The target is an FeS cluster biogenesis domain-containing protein from the Bacteroidota/Chlorobiota group, and the sequence used here may be just one domain of it. Its site combines an exposed strand edge with a hydrophobic patch between the sheet and a helix, bordered by charged residues.

Target sequence: MNKFLPLEITSLALQEIKNIKQNKGIPAEYALRIGIRGGGCSASYLIGFDKPKPSDETYEIEDLQILIDKKHLMYLIDLQVDFEETSEGRGFTFTKKTK

The binder is a 92-residue miniprotein with two helices and two strands, and its second strand pairs with the target's strand edge.

Starting design: MEYSEQLLKLLEEEFKKLKEKTKKKYNLKDKEIMIEPVYAPSNAGKGTFAVFYWLSIESDNVNDEEYDEIREELYEAIEKAEKKFLELIKNQ

Co-folded model of the target and the binder:
Amino acid sequence: MNKFLPLEITSLALQEIKNIKQNKGIPAEYALRIGIRGGGCSASYLIGFDKPKPSDETYEIEDLQILIDKKHLMYLIDLQVDFEETSEGRGFTFTKKTK
Amino acid sequence: MEYSEQLLKLLEEEFKKLKEKTKKKYNLKDKEIMIEPVYAPSNAGKGTFAVFYWLSIESDNVNDEEYDEIREELYEAIEKAEKKFLELIKNQ
Repeated sequence: MNKFLPLEITSLALQEIKNIKQNKGIPAEYALRIGIRGGGCSASYLIGFDKPKPSDETYEIEDLQILIDKKHLMYLIDLQVDFEETSEGRGFTFTKKTK
Repeated sequence: MEYSEQLLKLLEEEFKKLKEKTKKKYNLKDKEIMIEPVYAPSNAGKGTFAVFYWLSIESDNVNDEEYDEIREELYEAIEKAEKKFLELIKNQ
């Protein structure tokens, strides 16, 4: 049975993540880790291609395996990962959905 | 230099240091290790920074516990690059 991902990855972000993985030649068995680091007012989201570890919760979306360390889960709930292309640049955005 | 290029350059410097340290410590060949930034946001300074990384170590010389330690060092390298970046934009 599939677990539901506690955060949202938009279709645009998902496609761009897949494009990056393919363009860099990252093997299919590597998963996408989403995490958080730091504290106070300068906390940062971490996103990368990585291997599973025992403390992870594992999820899947469209053949992409997602890893979230259990200790990070509470900080990632209701996060939206989106991708935007504007005349000023291209980039991922990480936004907490408010109630 | 644009903010995203400045952050990417700092990340590349810190990741290169970690990669070389790790290669020496565990006697790894170039093909056995990947520590690279693959993306940095173009709008740094407006919101939360996000850094895509690729961490790959394919060697019997590194066990799971050592892999976890290297991942934590990678997080520290990201933090170091981000602190340097924030100091740069604070002075502009």

All structures and binding effects described here are computed, and none has been measured. Each mutant is made from and compared with the working design, meaning the best so far, and mutations are always in the binder.

Glu58Gln removes the charge from a loop residue that hydrogen bonds to target Tyr30 and forms a salt bridge with target Lys51, but also lies near the like-charged target Glu29. Predicted binding is about the same, and the starting design stays. Glutamine keeps the bond to Tyr30. Losing an attraction and a repulsion together may leave little net effect.

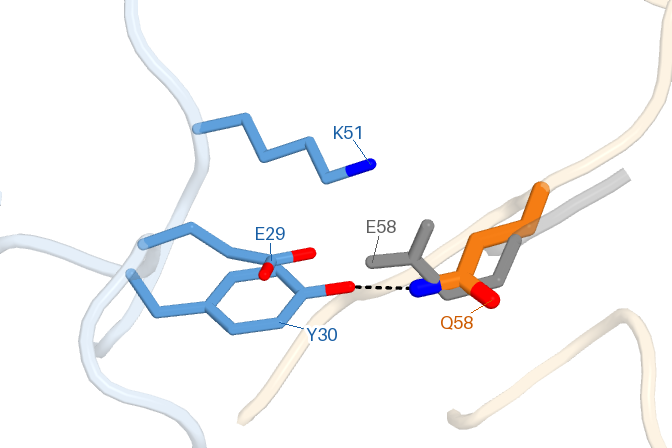
Glu58Gln beside target Glu29, Tyr30 and Lys51, with the old side chain gray, the new one orange and target residues blue. Throughout, dashed lines are the polar contacts of just the one model drawn; the discussion ignores those that don't recur across predictions.

Tyr53His lies in the second strand, where tyrosine pairs its backbone with target Ile47 and Phe49, rests on target Ile47, Gly48 and Asp50, and hydrogen bonds to that aspartate. The calculation shows no clear preference, so tyrosine remains. Histidine gives up Asp50 but keeps the pairing, lies against target Leu46 and Gly48, and bonds to the Ile47 backbone. The preserved pairing may explain why the smaller ring is tolerated.

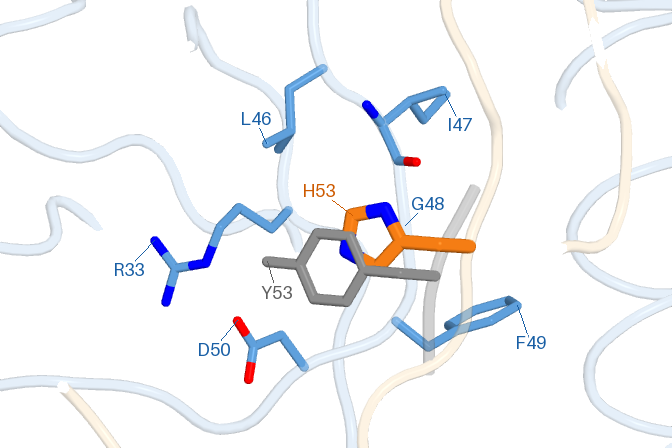
Tyr53His with target Arg33 and the stretch from Leu46 to Asp50.

Ser42Thr+Phe52Gln alters both strands. Ser42, in the first, hydrogen bonds to the backbone of target Arg90, while Phe52, in the second, nestles among target Ile17, Ile20, Leu32, Ile47, Phe49 and Phe92. The pair is expected to reduce affinity and is dropped. Thr42 only grazes target Glu88, and Gln52 retains just Ile47 and Phe92 from the pocket. A polar amide in place of a buried ring is the likely cause, since it fills less space and is costly to take out of water, though neither mutation is tested alone.

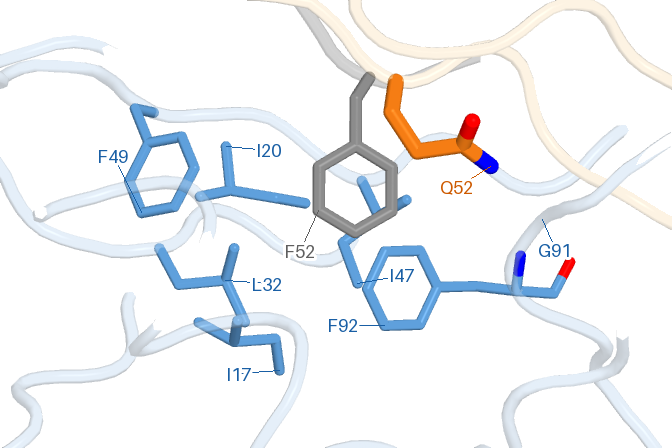
Phe52Gln among target Ile17, Ile20, Leu32, Ile47, Phe49 and Phe92.

Glu58His returns to the loop glutamate beside target Glu29, Tyr30 and Lys51. There is no clear predicted gain or loss, and the working design stands. Like glutamine, histidine holds the hydrogen bond to Tyr30 without the salt bridge to Lys51, suggesting that a negative charge is dispensable here.

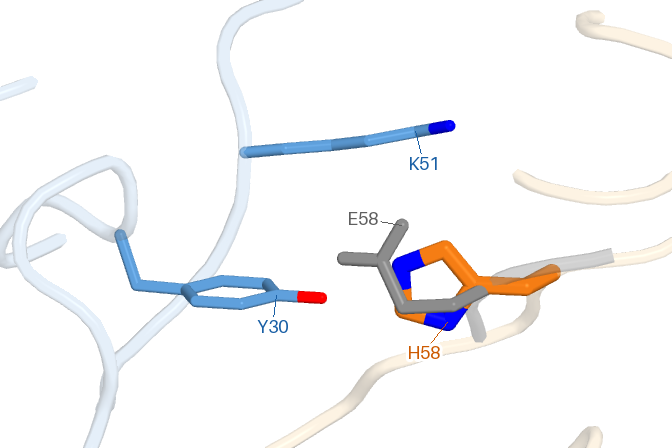
Glu58His next to target Tyr30 and Lys51.

Tyr67Trp enlarges a ring on the second helix that leans on target Lys51. Expected affinity hardly moves, so the mutation is left out. Tryptophan reaches target Tyr30 as well as Lys51, while binder Val38 loses touch with target Lys24. The extra aromatic surface seems to offer no net advantage.

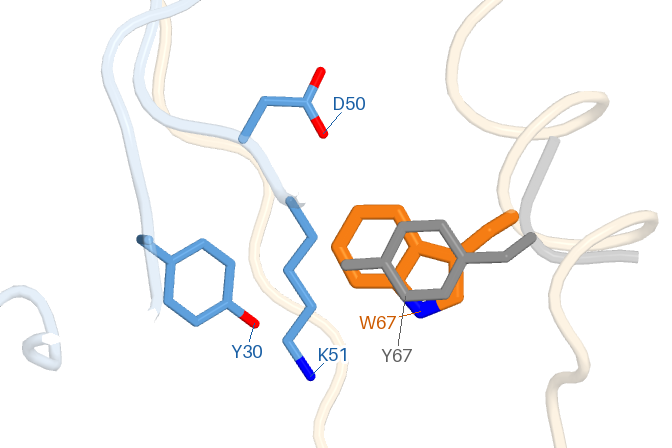
Tyr67Trp near target Tyr30, Asp50 and Lys51.

Tyr39Leu+Thr48Lys replaces a first-strand tyrosine lying across target Arg90, Gly91 and Phe92, and a second-strand threonine touching target Tyr45. The mutant is neither favored nor disfavored by the calculation and is set aside. Leu39 finds hydrophobic partners in target Phe83 and Phe92, while Lys48 leaves Tyr45 and makes a backbone hydrogen bond with target Phe94. These exchanges may balance, but their separate effects are unknown.

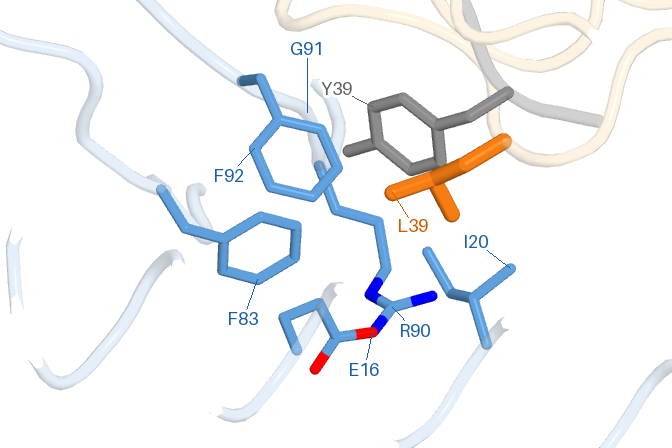
Tyr39Leu with target Glu16, Ile20, Phe83, Arg90, Gly91 and Phe92.

Phe49Leu changes a second-strand residue that only brushes target Ser44 and Tyr45. Predicted binding holds level, and phenylalanine stays. Leucine makes no lasting contact with the target, so the ring was probably contributing little.

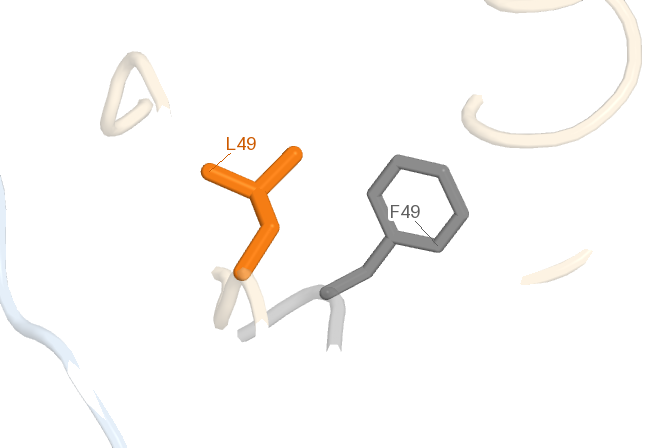
Phe49Leu in the binder, with no target residue close enough to be drawn.

Trp54Ile puts a smaller, branched side chain in the second strand, where tryptophan lies against target loop residues Ile26 and Pro27. The result is a large predicted gain, and this mutant becomes the working design. Isoleucine fits against target Lys24 and Ile26. Nearby, binder Glu58 gains contact with target Pro27, and binder Tyr67 meets target Tyr30 and hydrogen bonds to target Asp50. Binder Val38 loses target Lys24, and binder Ser56 loses its hydrogen bond to Tyr30. Beta-branched residues suit strands, and the compact shape plausibly lets the neighboring surfaces settle together better than the bulky indole does.

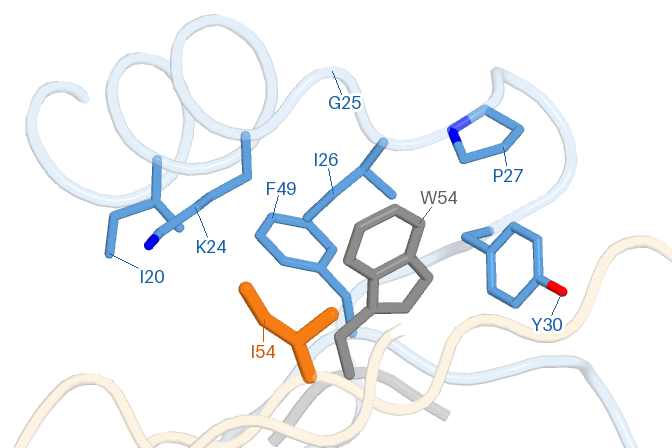
Trp54Ile among target Ile20, Lys24, Ile26, Pro27, Tyr30 and Phe49.

Glu82Asp shortens an acid on the second helix that forms a salt bridge with target Arg37. No real change in affinity is expected, and glutamate is retained. Aspartate makes the same bridge, probably because the flexible arginine can accommodate either length.

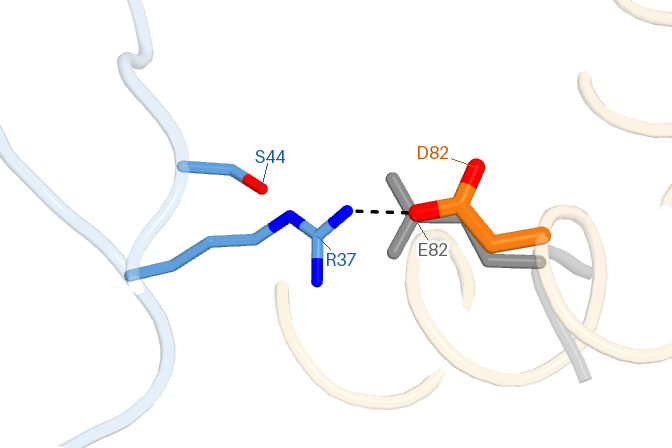
Glu82Asp with target Arg37 and Ser44.

Pro41Arg replaces a first-strand proline that has no persistent contact with the target. Predicted binding is stronger, and Arg41 joins Ile54 in the working design. The arginine forms a salt bridge with target Glu84, hydrogen bonds to the backbone of target Gly89 and lies along target Gly91 and Thr93. Binder Gly47 and Phe49 also gain backbone bonds to target Ala43, although some contacts go, including that of binder Thr48 with target Tyr45. A long cationic side chain appears well matched to this acidic spot, and removing proline may also let the strand take a more regular shape.

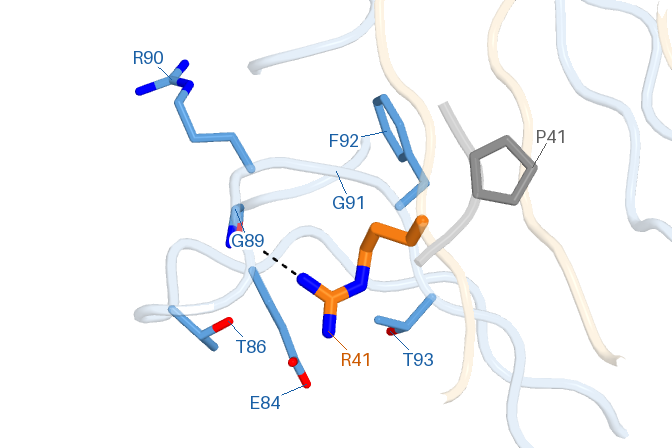
Pro41Arg beside target Glu84, Thr86 and the stretch from Gly89 to Thr93.

Glu2Asn+Ser42Tyr involves two lightly engaged residues: Glu2, near the binder's amino terminus, skims target Ser87 and Glu88, and Ser42 now only grazes Glu88. The calculation favors the pair, and both mutations are carried forward. Asn2 hydrogen bonds to the Ser87 backbone and rests against Glu88, whereas Tyr42 has no stable partner on the target. Binder Thr48 regains target Tyr45, and binder Gly47 loses its bond to target Ala43. A neutral amide may approach the acidic loop more easily than glutamate can, but neither mutation can be credited alone.

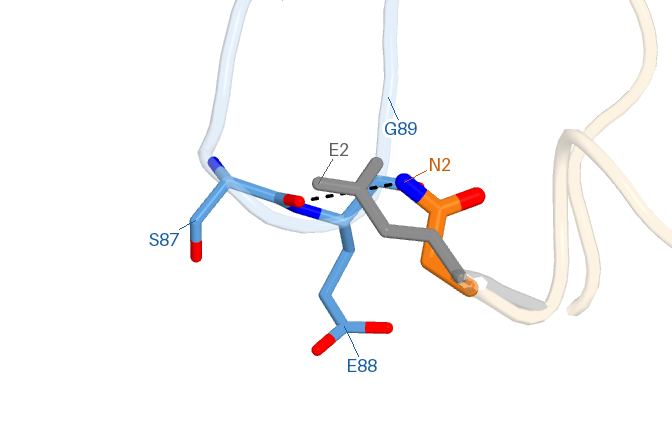
Glu2Asn at target Ser87, Glu88 and Gly89.

Lys46Ser+Tyr67Arg changes a loop lysine in marginal contact with target Thr95, along with the helix tyrosine, which now hydrogen bonds to target Asp50 and to the backbone of target Lys51 while leaning on that lysine. Predicted affinity is much as before, so neither is kept. Ser46 stays clear of the target. Arg67 still touches Lys51 but brings a like charge close, and both it and binder Tyr53 lack the former bonds to Asp50. A salt bridge from binder Glu58 to Lys51 may compensate.

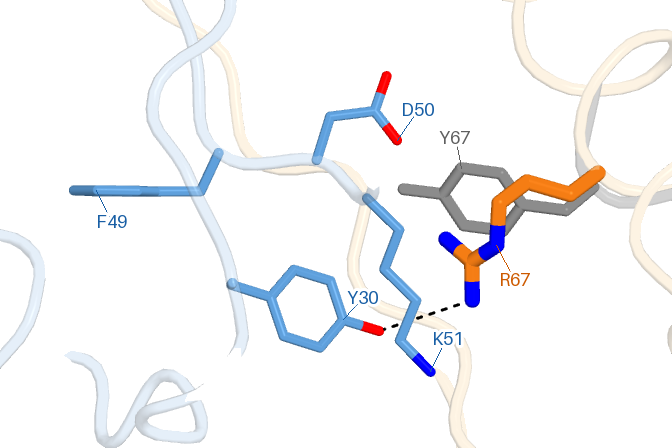
Tyr67Arg, from the double mutant, with target Tyr30, Phe49, Asp50 and Lys51.

Lys46Asn changes only the loop lysine at the fringe of target Thr95. The calculation is indifferent, and lysine remains. Asparagine, like serine, finds no regular partner on the target, which suggests that this side chain matters little to the interface.

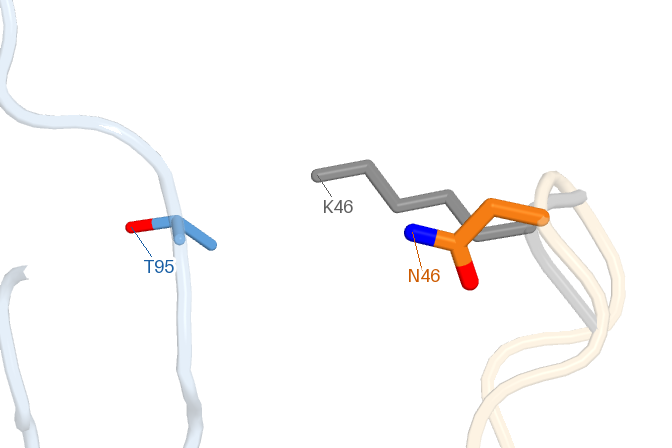
Lys46Asn near target Thr95.

Thr48Asn places an amide where the second-strand threonine meets target Tyr45. This leaves predicted binding essentially unchanged and is not adopted. Asparagine keeps Tyr45 and also touches target Ala43, an addition that seems too minor to matter.

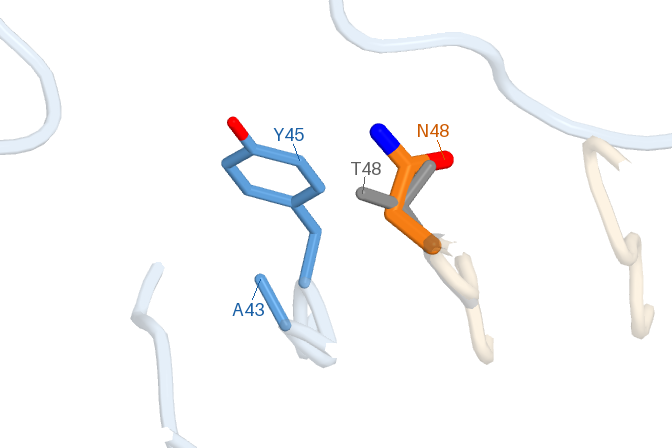
Thr48Asn beside target Ala43 and Tyr45.

Leu55Ile+Ile57Phe alters the far end of the second strand, where both residues bind through their backbones, Leu55 to target Phe49 and Ile57 to target Tyr30 and Lys51. Affinity is expected to be similar, and the working design is unchanged. Ile55 keeps its pairing and adds contact with target Asp50, while Phe57 holds only the bond to Tyr30. Binder Asp64 gains a salt bridge with Lys51, but binder Glu58 lets go of Tyr30. The contacts appear to be redistributed without net benefit.

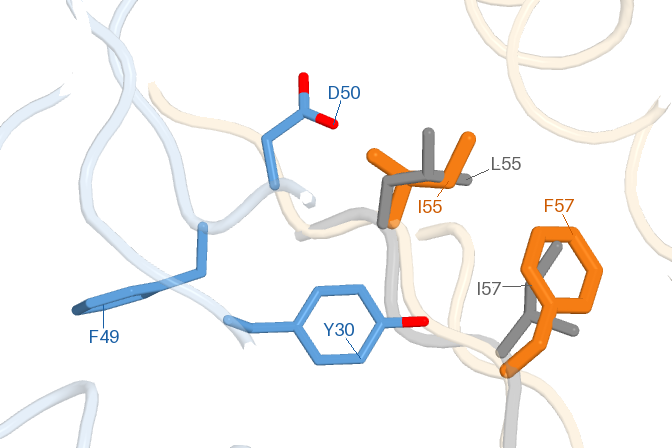
Leu55Ile+Ile57Phe with target Tyr30, Phe49 and Asp50.

Tyr67Arg, now on its own, replaces the helix tyrosine that engages target Asp50 and Lys51. Neither a gain nor a loss is predicted, so tyrosine stays. Arginine again sits against the like-charged Lys51, binder Tyr53 loses Asp50, and binder Ile57 loses its backbone bond to Lys51. The salt bridge from binder Glu58 to Lys51 reappears, though the contacts do not fully explain why the losses cost so little.

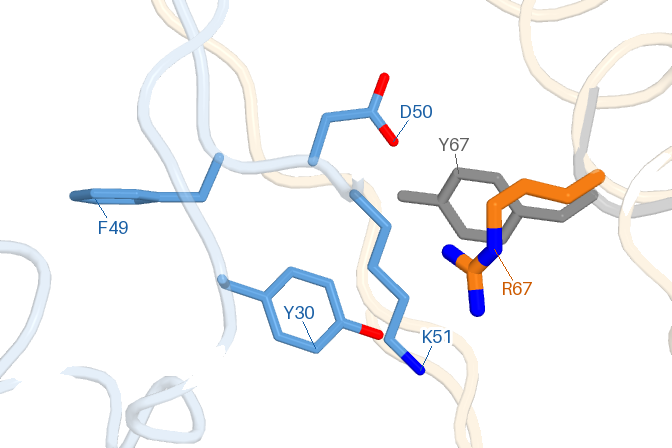
Tyr67Arg alone, with target Tyr30, Phe49, Asp50 and Lys51.

Tyr3Gln+Tyr75Ala removes a ring from each helix. Tyr3 scarcely reaches target Glu88, while Tyr75 rests on target Arg37 and Leu46. Computed binding is comparable, and the pair is not taken up. Gln3 remains peripheral, Ala75 keeps Arg37 but loses Leu46, and binder Gly47 recovers its backbone bond with target Ala43. Neither ring seems essential in this combination.

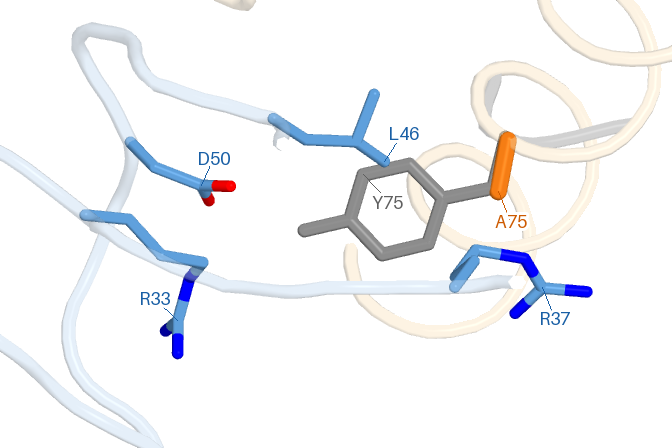
Tyr75Ala with target Arg33, Arg37, Leu46 and Asp50.

Thr48Val swaps a hydroxyl for a methyl group on the strand residue touching target Tyr45. The prediction is about even, and threonine is retained. Valine makes the same contact, and the backbone bond between binder Gly47 and target Ala43 returns. The two side chains are similar in shape, and the hydroxyl is apparently not needed.

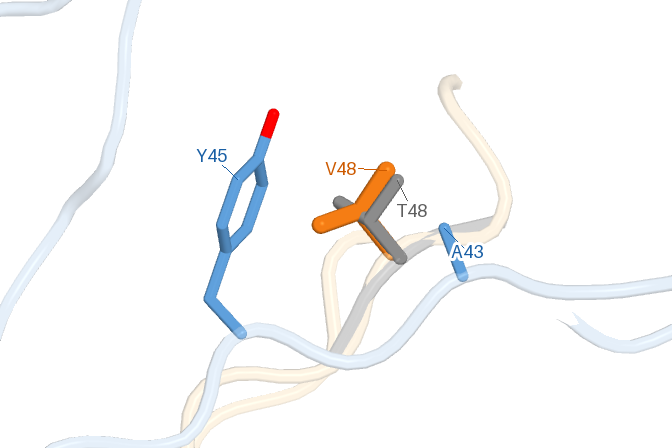
Thr48Val next to target Ala43 and Tyr45.

The best design overall carries Glu2Asn+Pro41Arg+Ser42Tyr+Trp54Ile. Its predicted binding is much stronger than that of the starting design, and its interface is modelled with confidence.

Final design: MNYSEQLLKLLEEEFKKLKEKTKKKYNLKDKEIMIEPVYARYNAGKGTFAVFYILSIESDNVNDEEYDEIREELYEAIEKAEKKFLELIKNQ

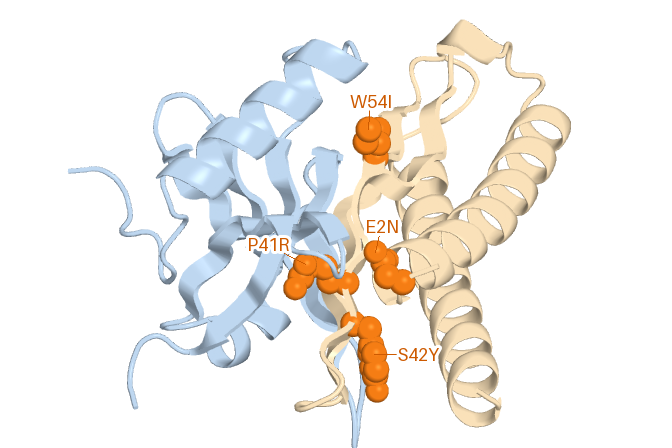
The whole final complex, with the target pale blue, the binder pale orange and the side chains that differ from the start as orange spheres.

Against this target, the predictions favor a binder whose strand, here residues 49 to 57, makes backbone hydrogen bonds along target Ala43, Tyr45, Ile47, Phe49 and Lys51. On that strand they favor a large hydrophobic residue at position 52, filling the pocket around target Ile20, Leu32, Ile47, Phe49 and Phe92, and a compact, branched hydrophobic residue at position 54, against target Lys24 and Ile26. On the neighboring strand they favor arginine at position 41, within reach of target Glu84. Asn2, beside target Ser87 and Glu88, is favored together with Tyr42.

Binder positions 46, 48, 58 and 67 each accept several side chains, and an extra contact there does not by itself bring a predicted gain. The choices to avoid, by these calculations, are bulky tryptophan at position 54, proline at position 41 and, probably, a polar side chain in the hydrophobic pocket at position 52.